# Fitting a minibinder to a PRC-barrel protein

A binder for this site has to cover greasy side chains while getting along with the charged ones beside them. The target, a PRC-barrel domain-containing protein from unclassified Nocardioides, presents leucines and a tryptophan on its helices, amid lysines, arginines and aspartates. Shielding a leucine from water usually pays, but burying a charge without a partner is costly.

Target sequence: MSGDSDERRENRLEGRIDGALHLLDRQLIDCDGALLGKVDDVELTQVGERLAITAVLTGPAALLARLGGRTGGALVRKWAELKPAEPHRTRPWRIGMEDVDRLDSALHLSVRRDGVLRRDREGHRLSRLTGMAVLGPEGERIGRVLDARFEPGADGSMVLCSLIVGHGRPGSLLGYDRRGDQGPWLVRTVVRRLHRHTVIAGAEAAEISWAESTIRLRERPSEAPAHAFG

Starting binder, 81 residues: MSELTEADKKALQDVADFQKFLEDYAKENGLKFKVEPLGDLGEGQVAKINFYVGDILFRANIYRNPFDKDIAHVKYYLYRL

The predicted pose of the binder on its target:
């Protein structure tokens, strides 16, 4: 039995994934191998008491919204004005997670691409969650959301289990996933300094305010930079 | 001869609209704007274009669908410089 064969067959959706790190920009491939584009954003919906990945979004309206704030919204609106008869310009195309088979280097659908795209359903987005200010129990600023970690739930949906919080920028090239003990000493020193204040906060302790674009933690997270650097 | 299909032309027009959109945004906000067409297109690739808008790089890649030549895809990427 070769370990190579086992690794090539892995489905990341069977374990923990980080939304931006493991889903954004992945190719979308249907059950026959046909290309449909790439993941430009991720839809999040409250399922029971937990926030879950319910769809992926594709198209410029999803991508531009990743700039955040009113700038992203304004750009999407201006983008739609170029072809007003095309309603998908203001709302991205949506692929529900019910049509997803597995995630490896690409997101594979269980169906053919014909008719799989739907209009966006105004759910919450990963791009809104990333960058939110994270506040401790006394209102002290801890950092901002760099990424969100999801795990398989009892019903098979991918549910939010933790937030990666720090002071860097979401999508940075020297992001939270870089291990501080890898590479030459100079690179290791810079990476450790950049990640010194990165923490992982459990989702059960987090109260998300979409209206305020803030997250309040019930408990001060453990300050253990080593957990972010490996 | 590799002639542009109607789907290719639509995809190219969508990217041209996107370019104009980014240029207008850059002008309105006093940001530098640069267009950099990329060469070395492989088989099935129609165009690859970088758009620099301040400290943001947008990339548009246009591909013909390998299973249906009447379909072309535009993939947009966003990188912070």
């Amino acid at each position: 039995m070769s370990g190579d064969s086992d690794e090539r067959r892995e489905n990341r959706l069977e374990g923990r994934i980080d939304g931006a790190l493991h889903l954004l920009d992945r190719q979308l491939i249907d059950c026959d191998g046909a290309l449909l584009g790439k993941v430009d954003d991720v839809e999040l919906t409250q399922v029971g008491e937990r926030l879950a990945i319910t769809a992926v979004l594709t198209g410029p309206a999803a991508l531009l919204a990743r700039l955040g704030g009113r700038t992203g919204g304004a750009l999407v609106r201006k983008w739609a004005e170029l072809k007003p008869a095309e309603p998908h310009r203001t709302r991205p195309w949506r692929i529900g997670m019910e049509d997803v088979d597995r995630l490896d280097s690409a997101l594979h659908l269980s169906v053919r691409r014909d008719g799989v795209l739907r209009r966006d359903r105004e759910g919450h987005r990963l791009s809104r969650l990333t960058g939110m200010a994270v506040l401790g129990p006394e209102g002290e600023r801890i950092g901002r959301v760099l990424d969100a970690r999801f795990e398989p739930g009892a019903d098979g949906s991918m549910v939010l289990c933790s937030l990666i919080v720090g002071h860097g920028r979401p999508g940075s090239l020297l992001g939270y996933d870089r291990r501080g003990d890898q590479g030459p000493w100079l690179v290791r020193t810079v990476v450790r300094r950049l990640h010194r204040h990165t923490v992982i906060a459990g989702a059960e302790a987090a109260e998300i305010s979409w209206a305020e674009s803030t997250i309040r933690l019930r408990e001060r997270p453990s300050e253990a930079p080593a957990h972010a650097f490996g | 001869m590799s002639e542009l299909t109607e789907a290719d032309k639509k995809a190219l027009q969508d990217v041209a609209d996107f370019q104009k959109f980014l240029e207008d945004y850059a002008k309105e906000n006093g940001l530098k704007f640069k267009v950099e067409p990329l060469g070395d297109l492989g088989e099935g690739q129609v165009a690859k274009i970088n758009f620099y808008v301040g400290d943001i790089l947008f990339r548009a890649n246009i591909y013909r669908n390998p299973f249906d030549k009447d379909i072309a895809h535009v993939k947009y990427y966003l990188y912070r410089l």

Nothing here is measured: both the structures and the outcomes are computed predictions. Each step makes one swap in the binder and compares the result with the baseline, the best design so far.

Step 1. Y76W enlarges an aromatic residue on strand 4, where tyrosine rests against target P60 and L63 and makes a backbone hydrogen bond to target K38. Scoring Y76W suggests unchanged predicted binding, so the baseline stays. Tryptophan keeps the hydrogen bond but loses the packing, which implies some latitude in how the ring sits.

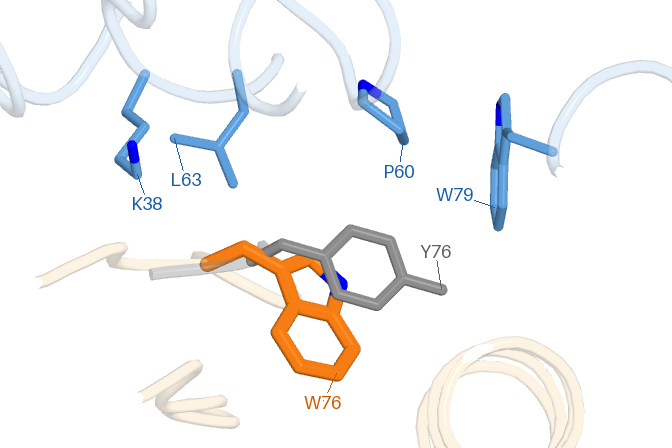
Y76W beside target K38, P60, L63 and W79, with the old side chain gray, the new one orange and target residues blue. Throughout, dashed lines are the polar contacts of just the one model drawn; the discussion ignores those that don't recur across predictions.

Step 2. D14E lengthens an acid on helix 1 that forms a salt bridge with target R89. Here is the call: predicted binding is flat, and D14 stays. Glutamate loses the bridge and only grazes target P60. Elsewhere, target R169 gains a hydrogen bond from the backbone of binder L81 and is relieved of binder R80's nearby positive charge, so the changes may cancel.

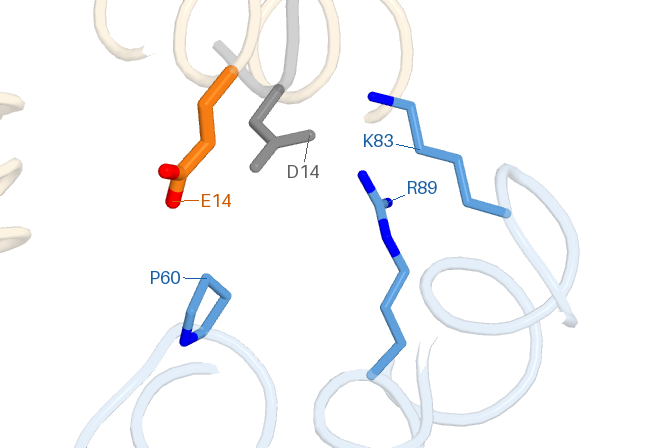
D14E with target P60, K83 and R89.

Step 3. L78E puts an acid on strand 4, where leucine nestles against target L63 and L67. The thing to know about L78E is that it weakens the predicted interaction, so it is dropped. The model cannot place this variant reliably, probably because leucines offer a charge nothing in exchange for the water it loses.

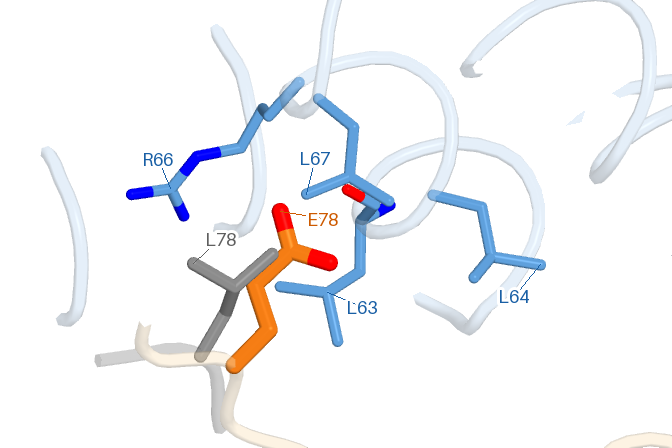
L78E with target L63, L64, R66 and L67.

Step 4. Y76D replaces the strand 4 ring lying against target P60 and L63 with a short acid. Scoring suggests poorer predicted binding, and tyrosine stays. No dependable binding arrangement emerges. Since tryptophan is tolerated, this spot seems to prefer a large, uncharged side chain.

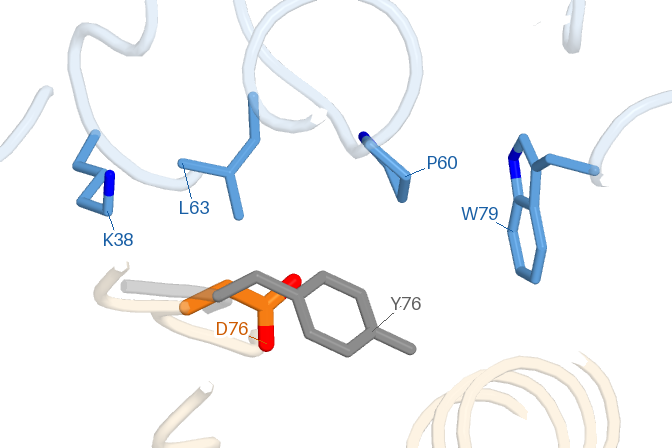
Y76D with target K38, P60, L63 and W79.

Step 5. P66K changes a loop proline that just brushes target L35. The call for P66K is that predicted binding is down, so proline remains. The variant's placement is uncertain. So faint a contact hardly explains the loss, but proline may hold the loop in a useful shape.

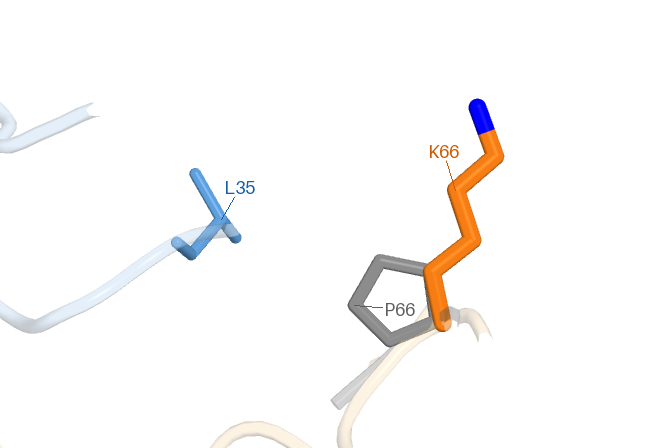
P66K overlaid on the baseline's pose, near target L35.

Step 6. Y76K puts a positive charge where the strand 4 tyrosine meets target P60 and L63. This swap is expected to weaken the interaction and is set aside. The model finds no convincing fit. With both charges faring poorly, the likely cause is the loss of an aromatic ring in nonpolar surroundings.

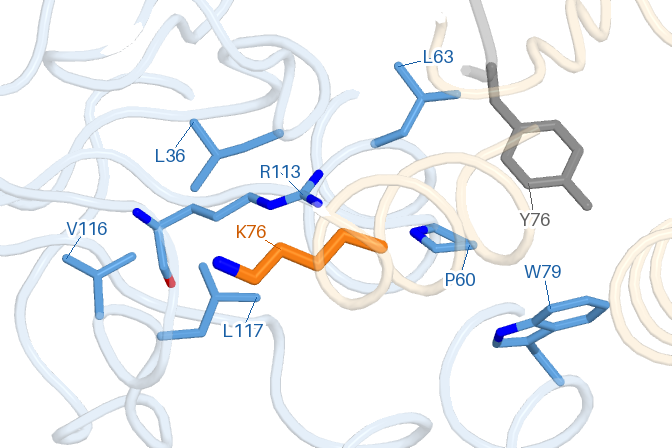
Y76K overlaid on the baseline's pose, among target residues including P60, L63, W79 and R113.

Step 7. Q19G removes a helix 1 side chain that has no lasting contact with the target. Scoring suggests no real change in predicted binding, and the baseline holds. Glycine makes no steady contact either. It often destabilizes helices, but this one appears to tolerate it.

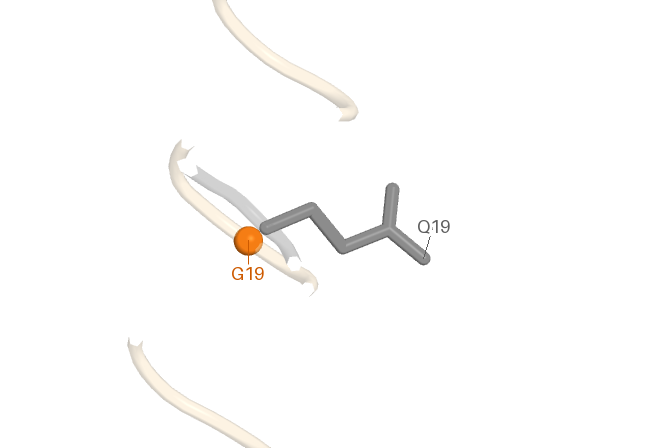
Q19G, with no target residue close enough to show.

Step 8. N65E puts a longer, acidic side chain in a loop where asparagine lightly touches target L35 and R113. Here the call is that predicted binding is down, so the swap is left behind. The modelled complex is too uncertain to read. Glutamate could in principle pair with arginine, so the trouble may lie in its length.

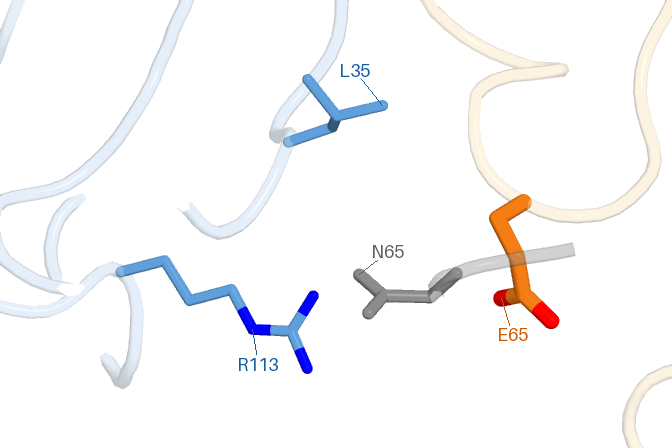
N65E overlaid on the baseline's pose, near target L35 and R113.

Step 9. Y77F takes the hydroxyl off a strand 4 tyrosine that leans on target K38. The thing to know is that it leaves the predicted interaction about where it was, and Y77 stays. Phenylalanine keeps the contact, suggesting that the ring is enough for it. The backbone of binder L81 also gains a hydrogen bond to target R169.

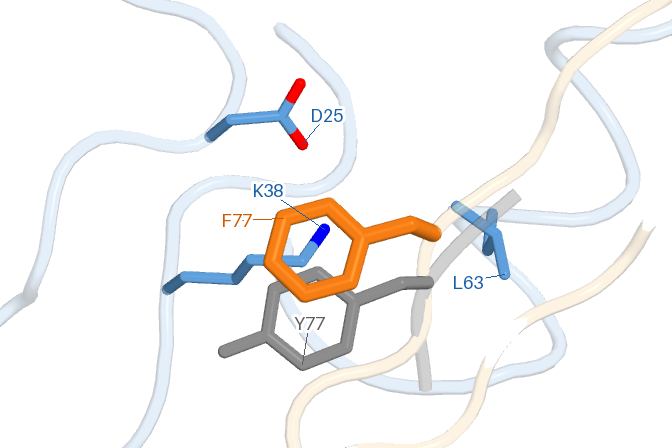
Y77F with target D25, K38 and L63.

Step 10. F18D trades a helix 1 ring, packed against target W79, for a small acid. Scoring points to poorer predicted binding, so F18 is retained. The variant has no trustworthy pose, plausibly because aspartate cannot cover tryptophan's broad nonpolar face.

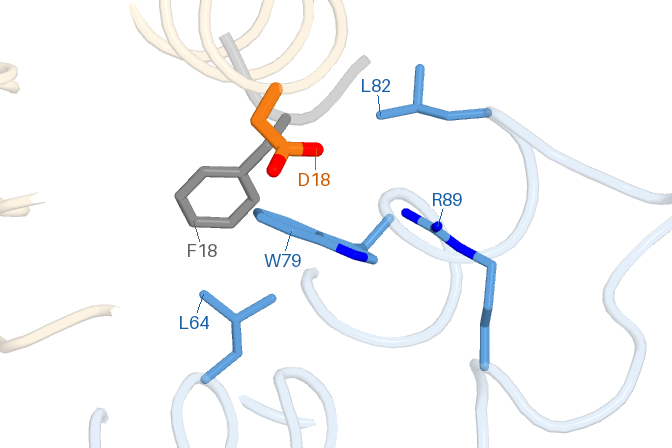
F18D with target L64, W79, L82 and R89.

Step 11. N65D turns the loop asparagine skimming target L35 and R113 into an acid of nearly the same size. Here is the call: predicted binding is up by a large margin, and this becomes the baseline. D65 forms a salt bridge with target R113, while the backbones of binder R80 and L81 gain hydrogen bonds to target R169. Given glutamate's result, the benefit seems to depend on delivering the charge with a short side chain.

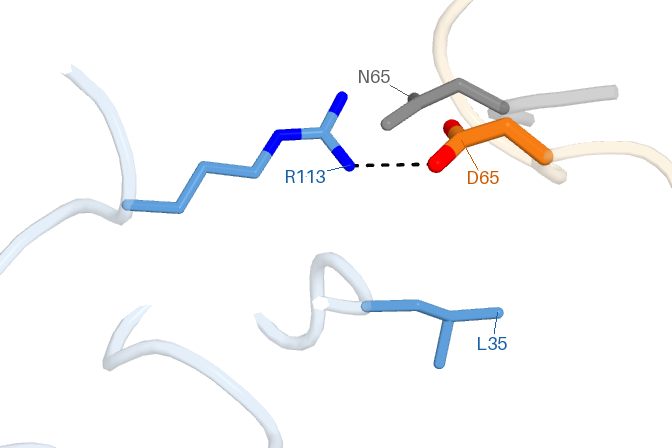
N65D with target L35 and R113.

Step 12. K75T puts a short, neutral residue on strand 4, where lysine now hydrogen-bonds to target Q27 and lies against target G37. The thing to know about K75T is that it strengthens the predicted interaction, so it joins N65D in the baseline. Threonine contacts target G37 and K38, and binder Y77 reaches target D177, though binder D14 loses its bridge to target R89. Removing a positive charge beside target K38 may help, as may threonine's preference for strands.

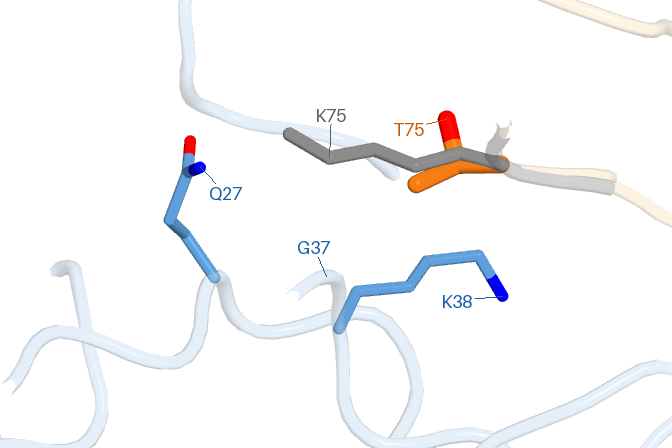
K75T with target Q27, G37 and K38.

Step 13. F18D is tried on this baseline, where the helix 1 ring touches target L64 and W79. Scoring again suggests poorer predicted binding, and F18 stays. Aspartate still touches target W79 and forms a salt bridge with target R89, but binder positions 18 and 21 both lose target L64. Among other shifts, binder D14 pairs with target K83 while nearing the like charge of target E86. The new bridges apparently cannot repay the lost nonpolar packing.

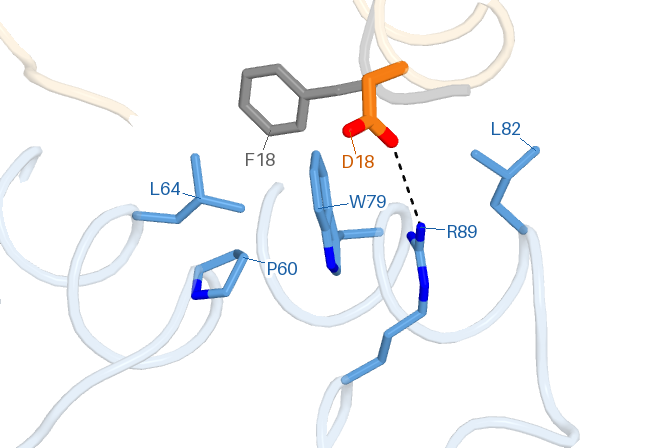
F18D with target P60, L64, W79, L82 and R89.

Step 14. K48Y places an aromatic ring on strand 2, where lysine forms a salt bridge with target D181. The call is that predicted binding is down, so lysine remains. Tyrosine finds no stable partner, and binder Y77 loses target D177, although binder R80 gains a hydrogen bond to the backbone of target L67. The missing charge pair may contribute to the decline.

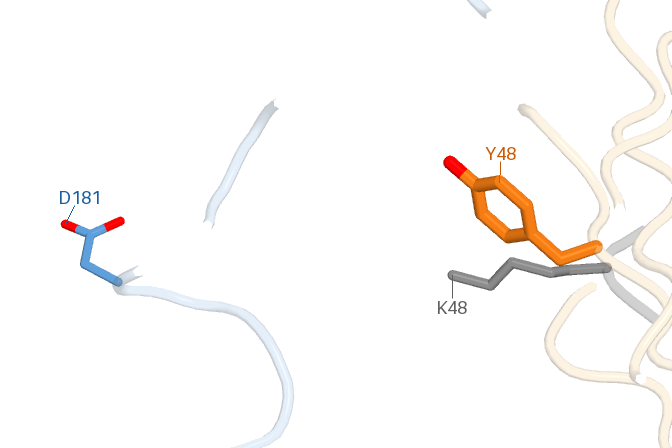
K48Y with target D181.

Step 15. F21V shrinks a helix 1 residue that contacts target L64, L75, K78, W79 and L82. The swap is predicted to strengthen the interaction and enters the baseline. Valine touches only target K78 and W79, but binder D17 now packs against target L82 and K83, and binder K20 against target L82. A smaller side chain may let the helix settle more snugly. The bridge from binder K48 to target D181 disappears, so it seems dispensable here.

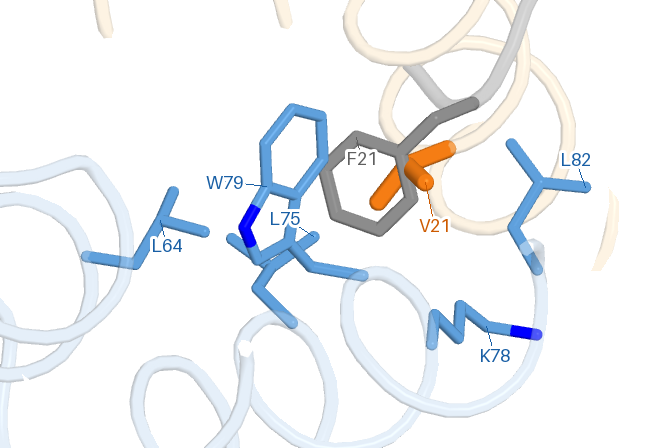
F21V with target L64, L75, K78, W79 and L82.

Step 16. F67I puts a branched side chain in place of a loop ring lying over target G33 and A34. Scoring suggests similar predicted binding, and F67 stays. Isoleucine keeps only the contact with target A34, so modest nonpolar cover may suffice.

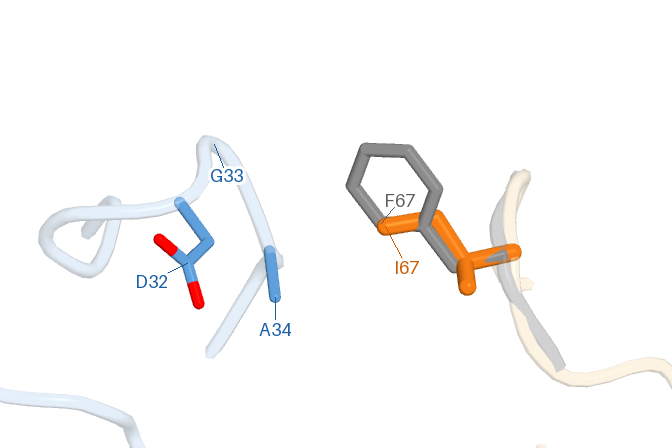
F67I with target D32, G33 and A34.

Step 17. Y63F removes the hydroxyl from a strand 3 tyrosine that touches target L35 and R179. Here is the call: predicted binding is flat, leaving the baseline as it is. Phenylalanine keeps target L35 but loses target R179, and binder P66 slips off target L35. Those lost contacts appear to matter little.

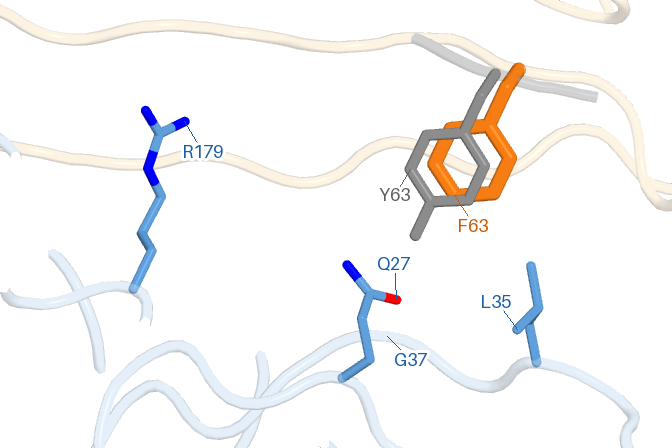
Y63F with target Q27, L35, G37 and R179.

The best design of the series carries F21V, N65D and K75T. Its predicted binding is far better than the starting binder's, and its interface is modelled with confidence.

Final sequence: MSELTEADKKALQDVADFQKVLEDYAKENGLKFKVEPLGDLGEGQVAKINFYVGDILFRANIYRDPFDKDIAHVTYYLYRL

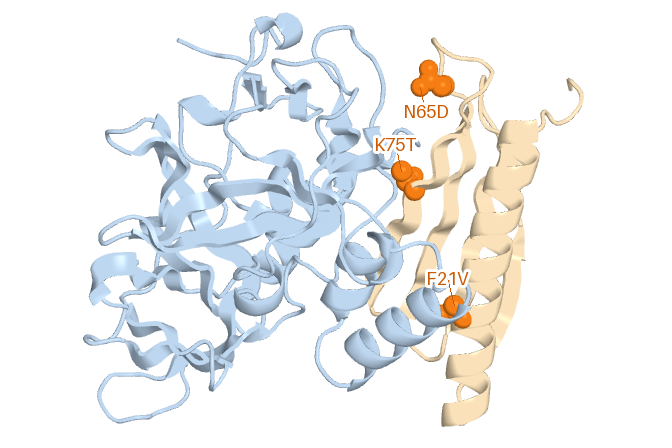
The final complex, with the target pale blue, the binder pale orange and the side chains that differ from the start as orange spheres.

The predictions favor a binder that grips this target with helix 1 and strand 4. They call for nonpolar side chains facing the target's helices: phenylalanine at binder position 18 against target L64 and W79, an aromatic ring at 76 near target P60, and leucine at 78 against target L63, L67 and L173. Every charged replacement tried at these positions lowers predicted binding.

Around that core, the predictions favor compact residues: aspartate at binder position 65 to pair with target R113, threonine at 75 beside target G37 and K38, and valine at 21 against target K78 and W79. Binder positions 14, 19, 63, 67 and 77 tolerate the swaps tried. Besides charges in the nonpolar core, the choices they disfavor are the longer glutamate at 65, lysine in place of the loop proline at 66, and tyrosine at 48.